# A nanobody against the helix and strand edge of a universal stress protein

This site asks a binder to handle two kinds of chemistry side by side. A helix rich in glutamates also exposes nonpolar side chains, and next to it runs a β-strand with backbone groups available for hydrogen bonding. The binder has to cover the nonpolar surface without leaving nearby carboxylates buried and unpaired.

The target is a universal stress protein from Haloferacales, possibly a single domain of it, and the binder is a nanobody (VHH). All structures and binding outcomes here are computed, and none comes from an experiment.

Target sequence: MSYSILIPVDWSPKSRAAIDHVGAHFPDAAITLLYVINPQIEYSRSLSYPGYTTDAEFKSEADKAERVLEMAFERATDAGFTAIAETVKGLPSKEIVQFAENNDIDHIVMGSHGREGLSRFLLGSTAEEVLRRSPAPVTVVR

Starting nanobody: QVQLVETGGGLVQPGGSLRLSCTASGFTLENHIITWYRQAPGKQRELVAVIRRDGDKINYTDSVRGRFTISRDNTKNMVYLQMNSLKPEDTAVYYCNVFSLGSWGQGTQVTVSS

A model of the two together, with the target as the first chain:
Amino acid sequence: MSYSILIPVDWSPKSRAAIDHVGAHFPDAAITLLYVINPQIEYSRSLSYPGYTTDAEFKSEADKAERVLEMAFERATDAGFTAIAETVKGLPSKEIVQFAENNDIDHIVMGSHGREGLSRFLLGSTAEEVLRRSPAPVTVVR
Amino acid sequence: QVQLVETGGGLVQPGGSLRLSCTASGFTLENHIITWYRQAPGKQRELVAVIRRDGDKINYTDSVRGRFTISRDNTKNMVYLQMNSLKPEDTAVYYCNVFSLGSWGQGTQVTVSS
């Protein structure tokens, strides 16, 4: 069995950085790109509520999942590797940890969760929880 | 219910050909990115081929490039994997999938053996 790496992805630039890092350092790994559909976000899209339409370019959470995974897959191809794309539903940090346990993932590589306009990259709540609870080593790419 | 069904597997001699089919029930494959993966016993599932929306971008893993062809027919709601010049190392269960789908089908067994 090859060394298995899980890359949780989202629509942020940090997901691309995580993919590039894996391409540069783990050329022979078995790679899974994971998108977590958050039920709270899907619910918010169905309620015409101000502040929850920031992702207006997506018609549904399933559409967003496909677009994010397409971007991630294209980036992986550009970085010289292929990957399996997976989607799960639930709270992101919980589902990432659970996926890693259930699939015997050797290593999680993920972006830091933060482009908040600040000059420094703060660790997002998803990455912090994954670091705390992961069954495997975690690399956070800034 | 929403599911993908793979068919077309079988036993074939080295150098032979098979055509796998992927069909969906409960939704249409148009506007979805469709992938073929395979899993040999005791190995991790690996990418074989991917076809983008509208069929304008196609990727293959290096080990099958030039031998396998992925295509889609949206009027029949089907995606195909034509496998030529088959080798024993192509022996695996083959699955098709959609990026947004959260589950896997039963797959179809391909066995290349003399």

Numbering is sequential along each chain and follows no antibody scheme. Residues belong to the nanobody unless marked as the target's.

In the starting model, H32, I33, R52, R53 and S100 meet the target's helical glutamates E66, E70 and E74. F99 lies between helix and strand, L47 and V50 touch target F73, and framework residues Y37, R45 and W104 rest on the strand around target I84. Each mutant is made from the best design so far and compared with it.

## The glutamates of the helix

With S100→N in CDR3, predicted affinity falls sharply. The serine touches target A62 and E66 and hydrogen-bonds to that glutamate. Asparagine could also donate a hydrogen bond, but the mutant cannot be placed on the target with confidence, so there are no reliable contacts to explain the loss. S100 stays.

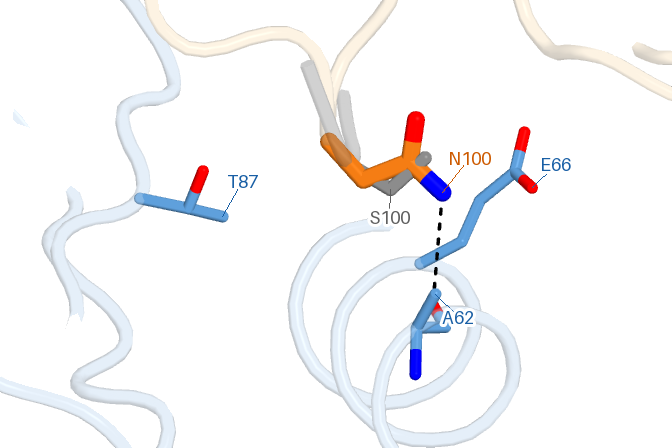
S100→N near target A62, E66 and T87, with the old side chain in gray, the new one in orange and target residues in blue. Here and below, any dashes link polar atoms that lie close in one sampled model; a bond that most other predictions lack is treated as absent in the text.

I33→T in CDR1 increases predicted affinity. Isoleucine only rests against target E70, whereas threonine keeps that contact and adds a hydrogen bond to it. A backbone-mediated hydrogen bond also links T33 to target E66, and R53 comes to lie against target E70. Threonine probably suits this spot because it keeps a branched shape while offering the carboxylate a donor. This mutant becomes the best design so far.

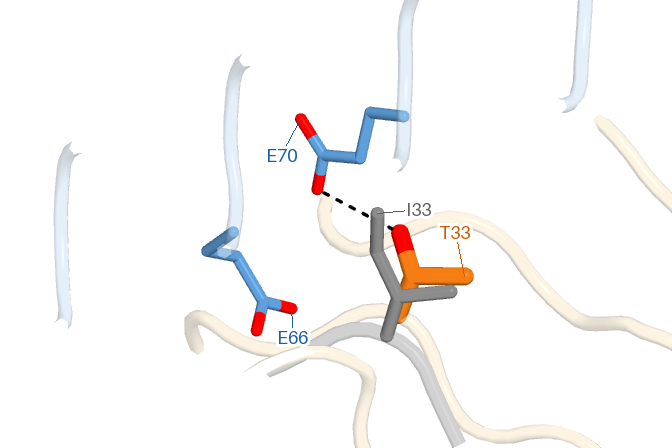
I33→T beside target E66 and E70.

## CDR3 between helix and strand

N97→F is predicted to destabilize the complex severely. This CDR3 asparagine has no persistent contact with the target, and the phenylalanine mutant yields no trustworthy binding mode. A large ring may crowd the interface or disturb the base of the loop, though the contacts cannot say. The substitution is dropped.

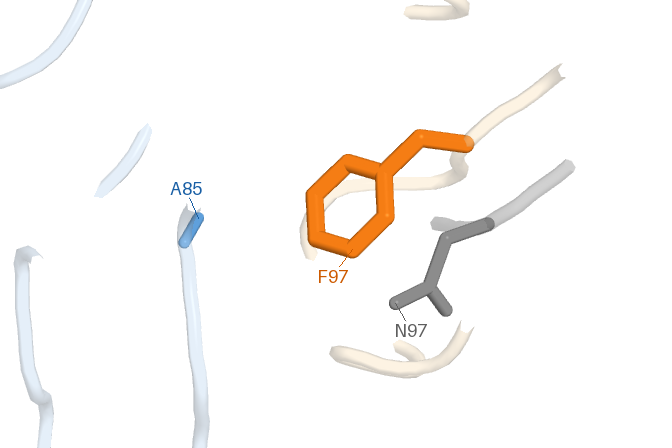
N97→F near target A85.

Predicted affinity drops steeply with F99→Y, also in CDR3. The phenylalanine nestles against target E66, L69, E70, F73 and A85 and makes a backbone hydrogen bond with target T87. Tyrosine keeps most of this but loses target F73, and the backbone bond between T33 and target E66 disappears. The likely reading is that this snug, largely nonpolar pocket accommodates an extra hydroxyl poorly. F99 is retained.

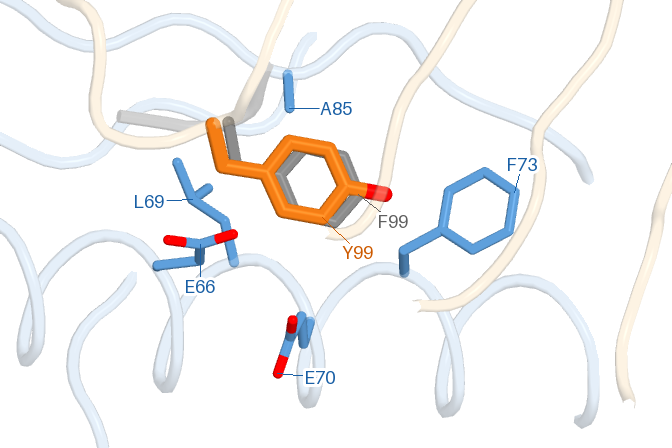
F99→Y among target E66, L69, E70, F73 and A85.

F99→N is expected to hurt badly as well. No dependable model of the complex emerges to compare with phenylalanine's contacts. A small polar amide presumably cannot stand in for a ring against target L69, F73 and A85, and the best design so far is unchanged.

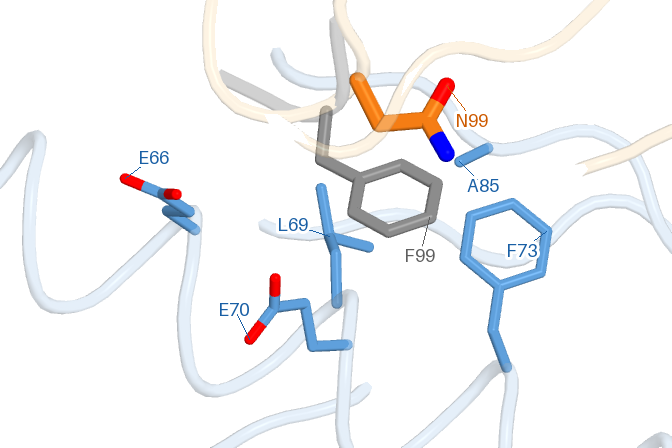
F99→N with target E66, L69, E70, F73 and A85.

Together, the CDR3 substitutions S100→W and G102→I are predicted to stabilize the complex. Tryptophan gives up the hydrogen bonds that S100 makes to target E66 and lies against target A62 and E66. Isoleucine reaches target T87 and K89, where glycine only grazes T87. Elsewhere, T35 gains contact with target F73. Covering more of both helix and strand plausibly outweighs the lost bonds, but neither substitution can be credited separately. Both are carried forward.

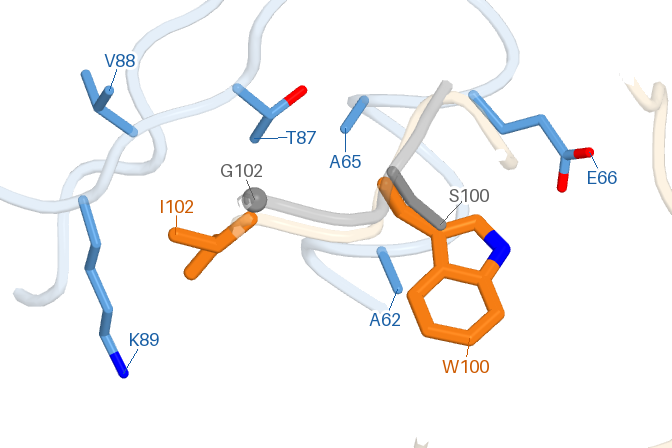
S100→W and G102→I with target A62, A65, E66, T87, V88 and K89.

## CDR2 and CDR1 over the helix

R53→H in CDR2 leaves predicted affinity essentially unchanged. Arginine forms salt bridges with target E66 and E70 but also sits close to the like charge of target R67. Histidine replaces all this with a hydrogen bond to target E70. Relief from repulsion may offset the lost attraction. The design keeps R53.

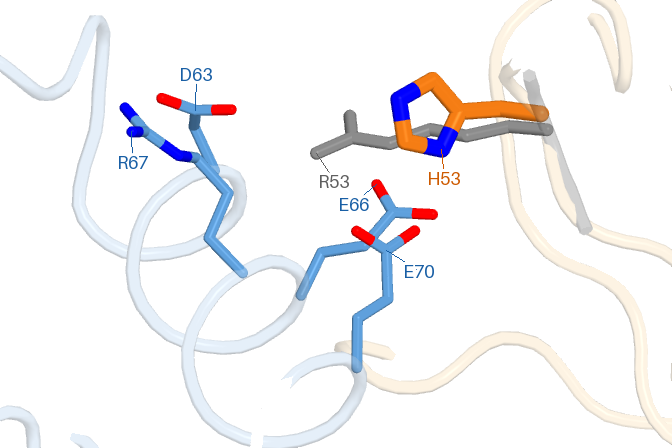
R53→H near target D63, E66, R67 and E70.

Predicted affinity decreases with T35→S in CDR1. Threonine touches the ring of target F73, while serine makes no lasting contact. The two differ by a methyl group, which suggests that even this small piece of nonpolar cover matters. T35 remains.

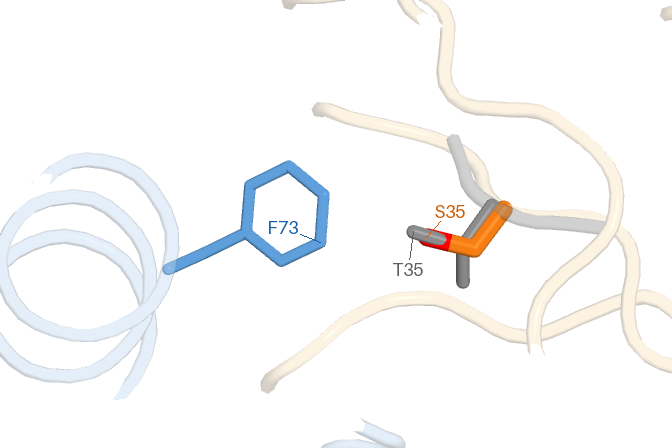
T35→S beside target F73.

## CDR3 on the strand

I102→W is predicted to destabilize the complex. Tryptophan keeps isoleucine's contacts with target T87 and K89 and extends to target I37, P50 and V88. In addition, V2 meets target S48, W100 meets target Y49, and R53 forms a salt bridge with target D63. These gains do not explain the result, and they show that a wider footprint need not improve the prediction. I102 is kept.

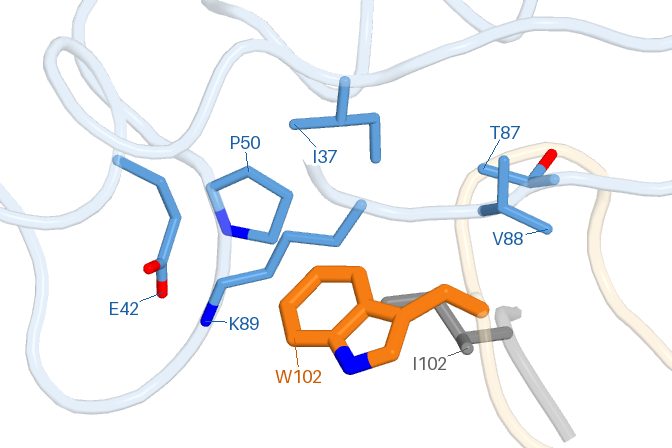
I102→W with target I37, E42, P50, T87, V88 and K89.

## CDR1 at the glutamates

T33→H lowers predicted affinity greatly. Histidine reproduces threonine's hydrogen bonds to target E66 and E70 and still lies against the latter, but nearby T35 loses target F73. The bulkier ring may hold CDR1 slightly off the helix, although that one lost contact may not account for so large a fall. Threonine stays.

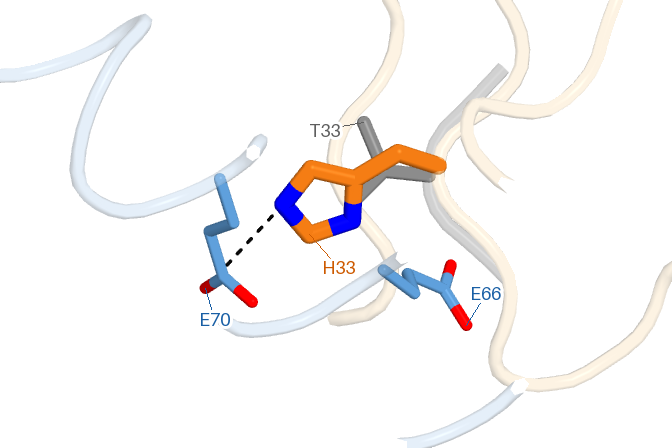
T33→H beside target E66 and E70.

When T33→N is combined with F99→Y, predicted affinity falls. Asparagine keeps threonine's hydrogen bonds and adds another to target E66, but no longer rests against target E70. Both Y99 and T35 lose contact with target F73. F99→Y is unfavorable alone in an earlier design and is a likely contributor here, while the effect of N33 cannot be separated out. Neither is adopted.

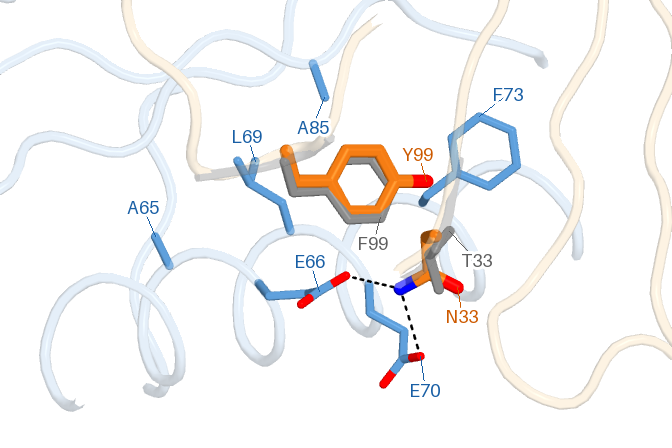
T33→N and F99→Y with target A65, E66, L69, E70, F73 and A85.

## CDR2 at the aromatic patch

R52→Y in CDR2 raises predicted affinity. Arginine's salt bridge with target E74 gives way to a ring lying against target F73 and E74, and N59 gains a hydrogen bond to target T77. An exposed salt bridge competes with water and may be worth less than added cover for the target's phenylalanine. This mutant is now the best design so far.

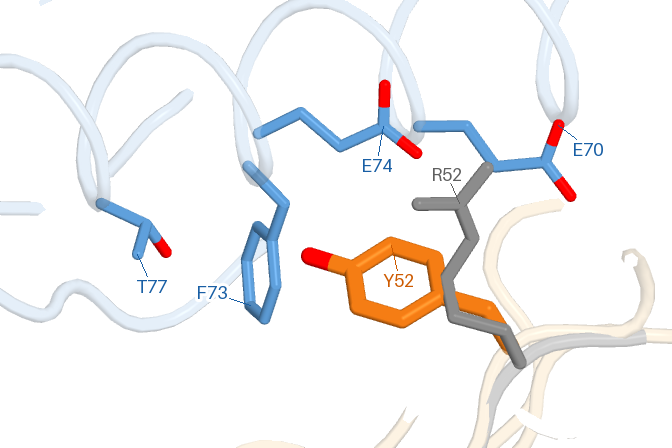
R52→Y with target E70, F73, E74 and T77.

## The tip of CDR3

The pair F99→V and L101→D is expected to hurt substantially. Valine keeps target E66, L69 and F73 and the backbone bond with target T87, but loses target E70 and A85. Aspartate, like the leucine before it, only brushes target T87. W100 gains a hydrogen bond to target E66, yet Y37 and L47 lose target F73, and R45 loses target I84. An underfilled pocket could shift the framework, and extra negative charge could be unwelcome on this acidic surface. The two effects cannot be disentangled, and both substitutions are dropped.

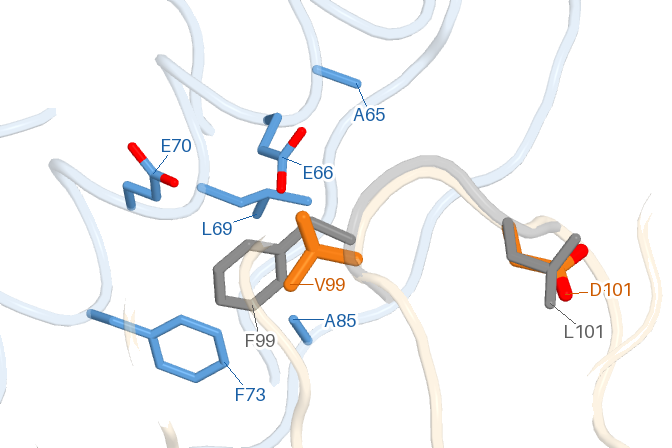
F99→V and L101→D with target A65, E66, L69, E70, F73 and A85.

With W100→Y, predicted affinity decreases. Both rings lie against target A62 and E66, so the contacts offer no clear explanation. The broader indole may simply cover this stretch of helix better. W100 is retained.

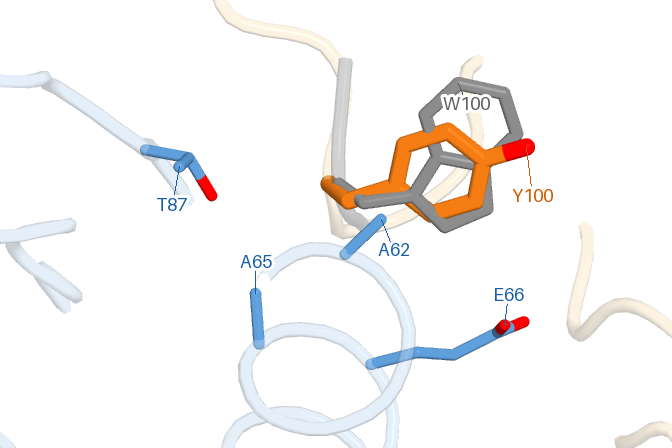
W100→Y near target A62, A65, E66 and T87.

## The CDR1 rim and the base of CDR2

N31→R in CDR1 makes no appreciable difference to predicted affinity. Asparagine and arginine alike only skim target E66. A positive charge seems to add little when it does not form a close pair, so N31 stays.

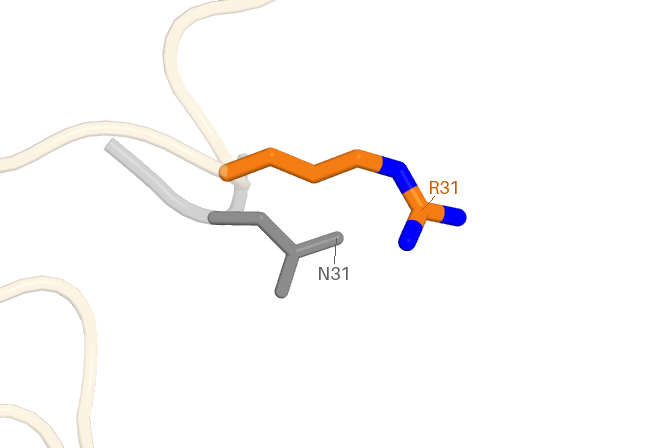
N31→R, with no target residue close enough to be drawn.

N31→R together with V50→P is predicted to destabilize the complex. Position 31 again only skims target E66, and proline at 50, in CDR2, touches target F73 as valine does. Since N31→R alone is neutral, proline is the probable cause. The contacts do not show why, but proline lacks a backbone NH and may distort the strand that supports CDR2. Neither substitution is kept.

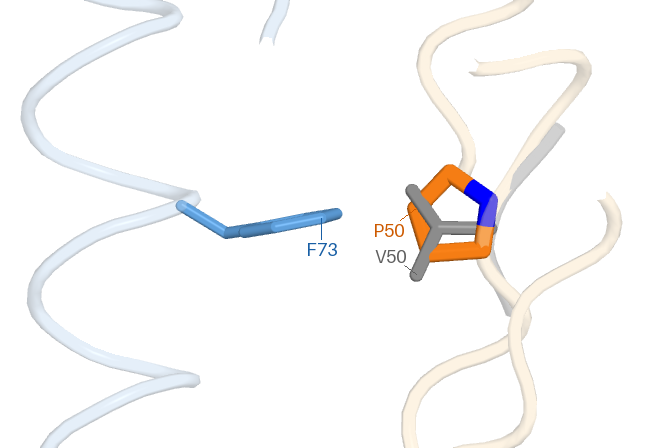
V50→P beside target F73.

## What this target asks of a binder

The best design overall carries I33→T, R52→Y, S100→W and G102→I. Its predicted affinity is far higher than that of the starting nanobody, and its interface is modelled with confidence.

Final nanobody: QVQLVETGGGLVQPGGSLRLSCTASGFTLENHTITWYRQAPGKQRELVAVIYRDGDKINYTDSVRGRFTISRDNTKNMVYLQMNSLKPEDTAVYYCNVFWLISWGQGTQVTVSS

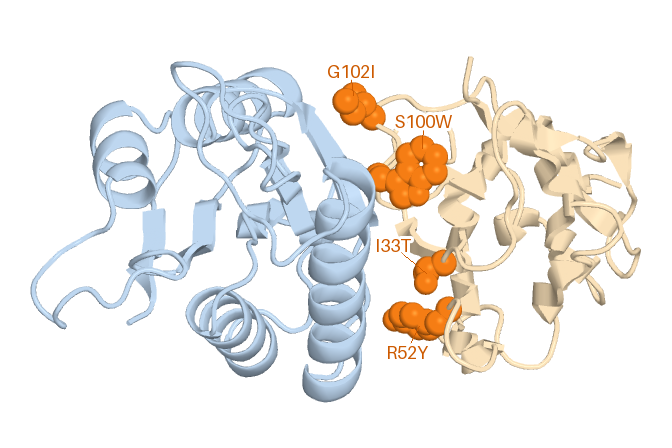
The final complex, with the target in pale blue, the nanobody in pale orange and side chains that differ from the start as orange spheres.

The predictions favor close nonpolar cover for target F73, supplied by T35, Y37, L47, V50, Y52 and F99. Position 99 appears the most demanding, since every mutant that replaces its phenylalanine fares worse. On either side of it, the predictions prefer tryptophan at 100 against the helix and isoleucine at 102 against the strand. Framework residues Y37, R45 and W104 hold target I84 to E86 in the model, although no mutant tests them.

At the glutamates, a compact hydrogen-bond donor is favored at 33, with H32 and R53 also engaging the carboxylates. Positive charge is not rewarded in itself: tyrosine outperforms arginine at 52, histidine matches it at 53, and arginine adds nothing at 31.

The predictions argue against large rings at 33, 97 and 102, polar groups at 99, asparagine or tyrosine at 100, trimming T35 to serine, and proline at 50.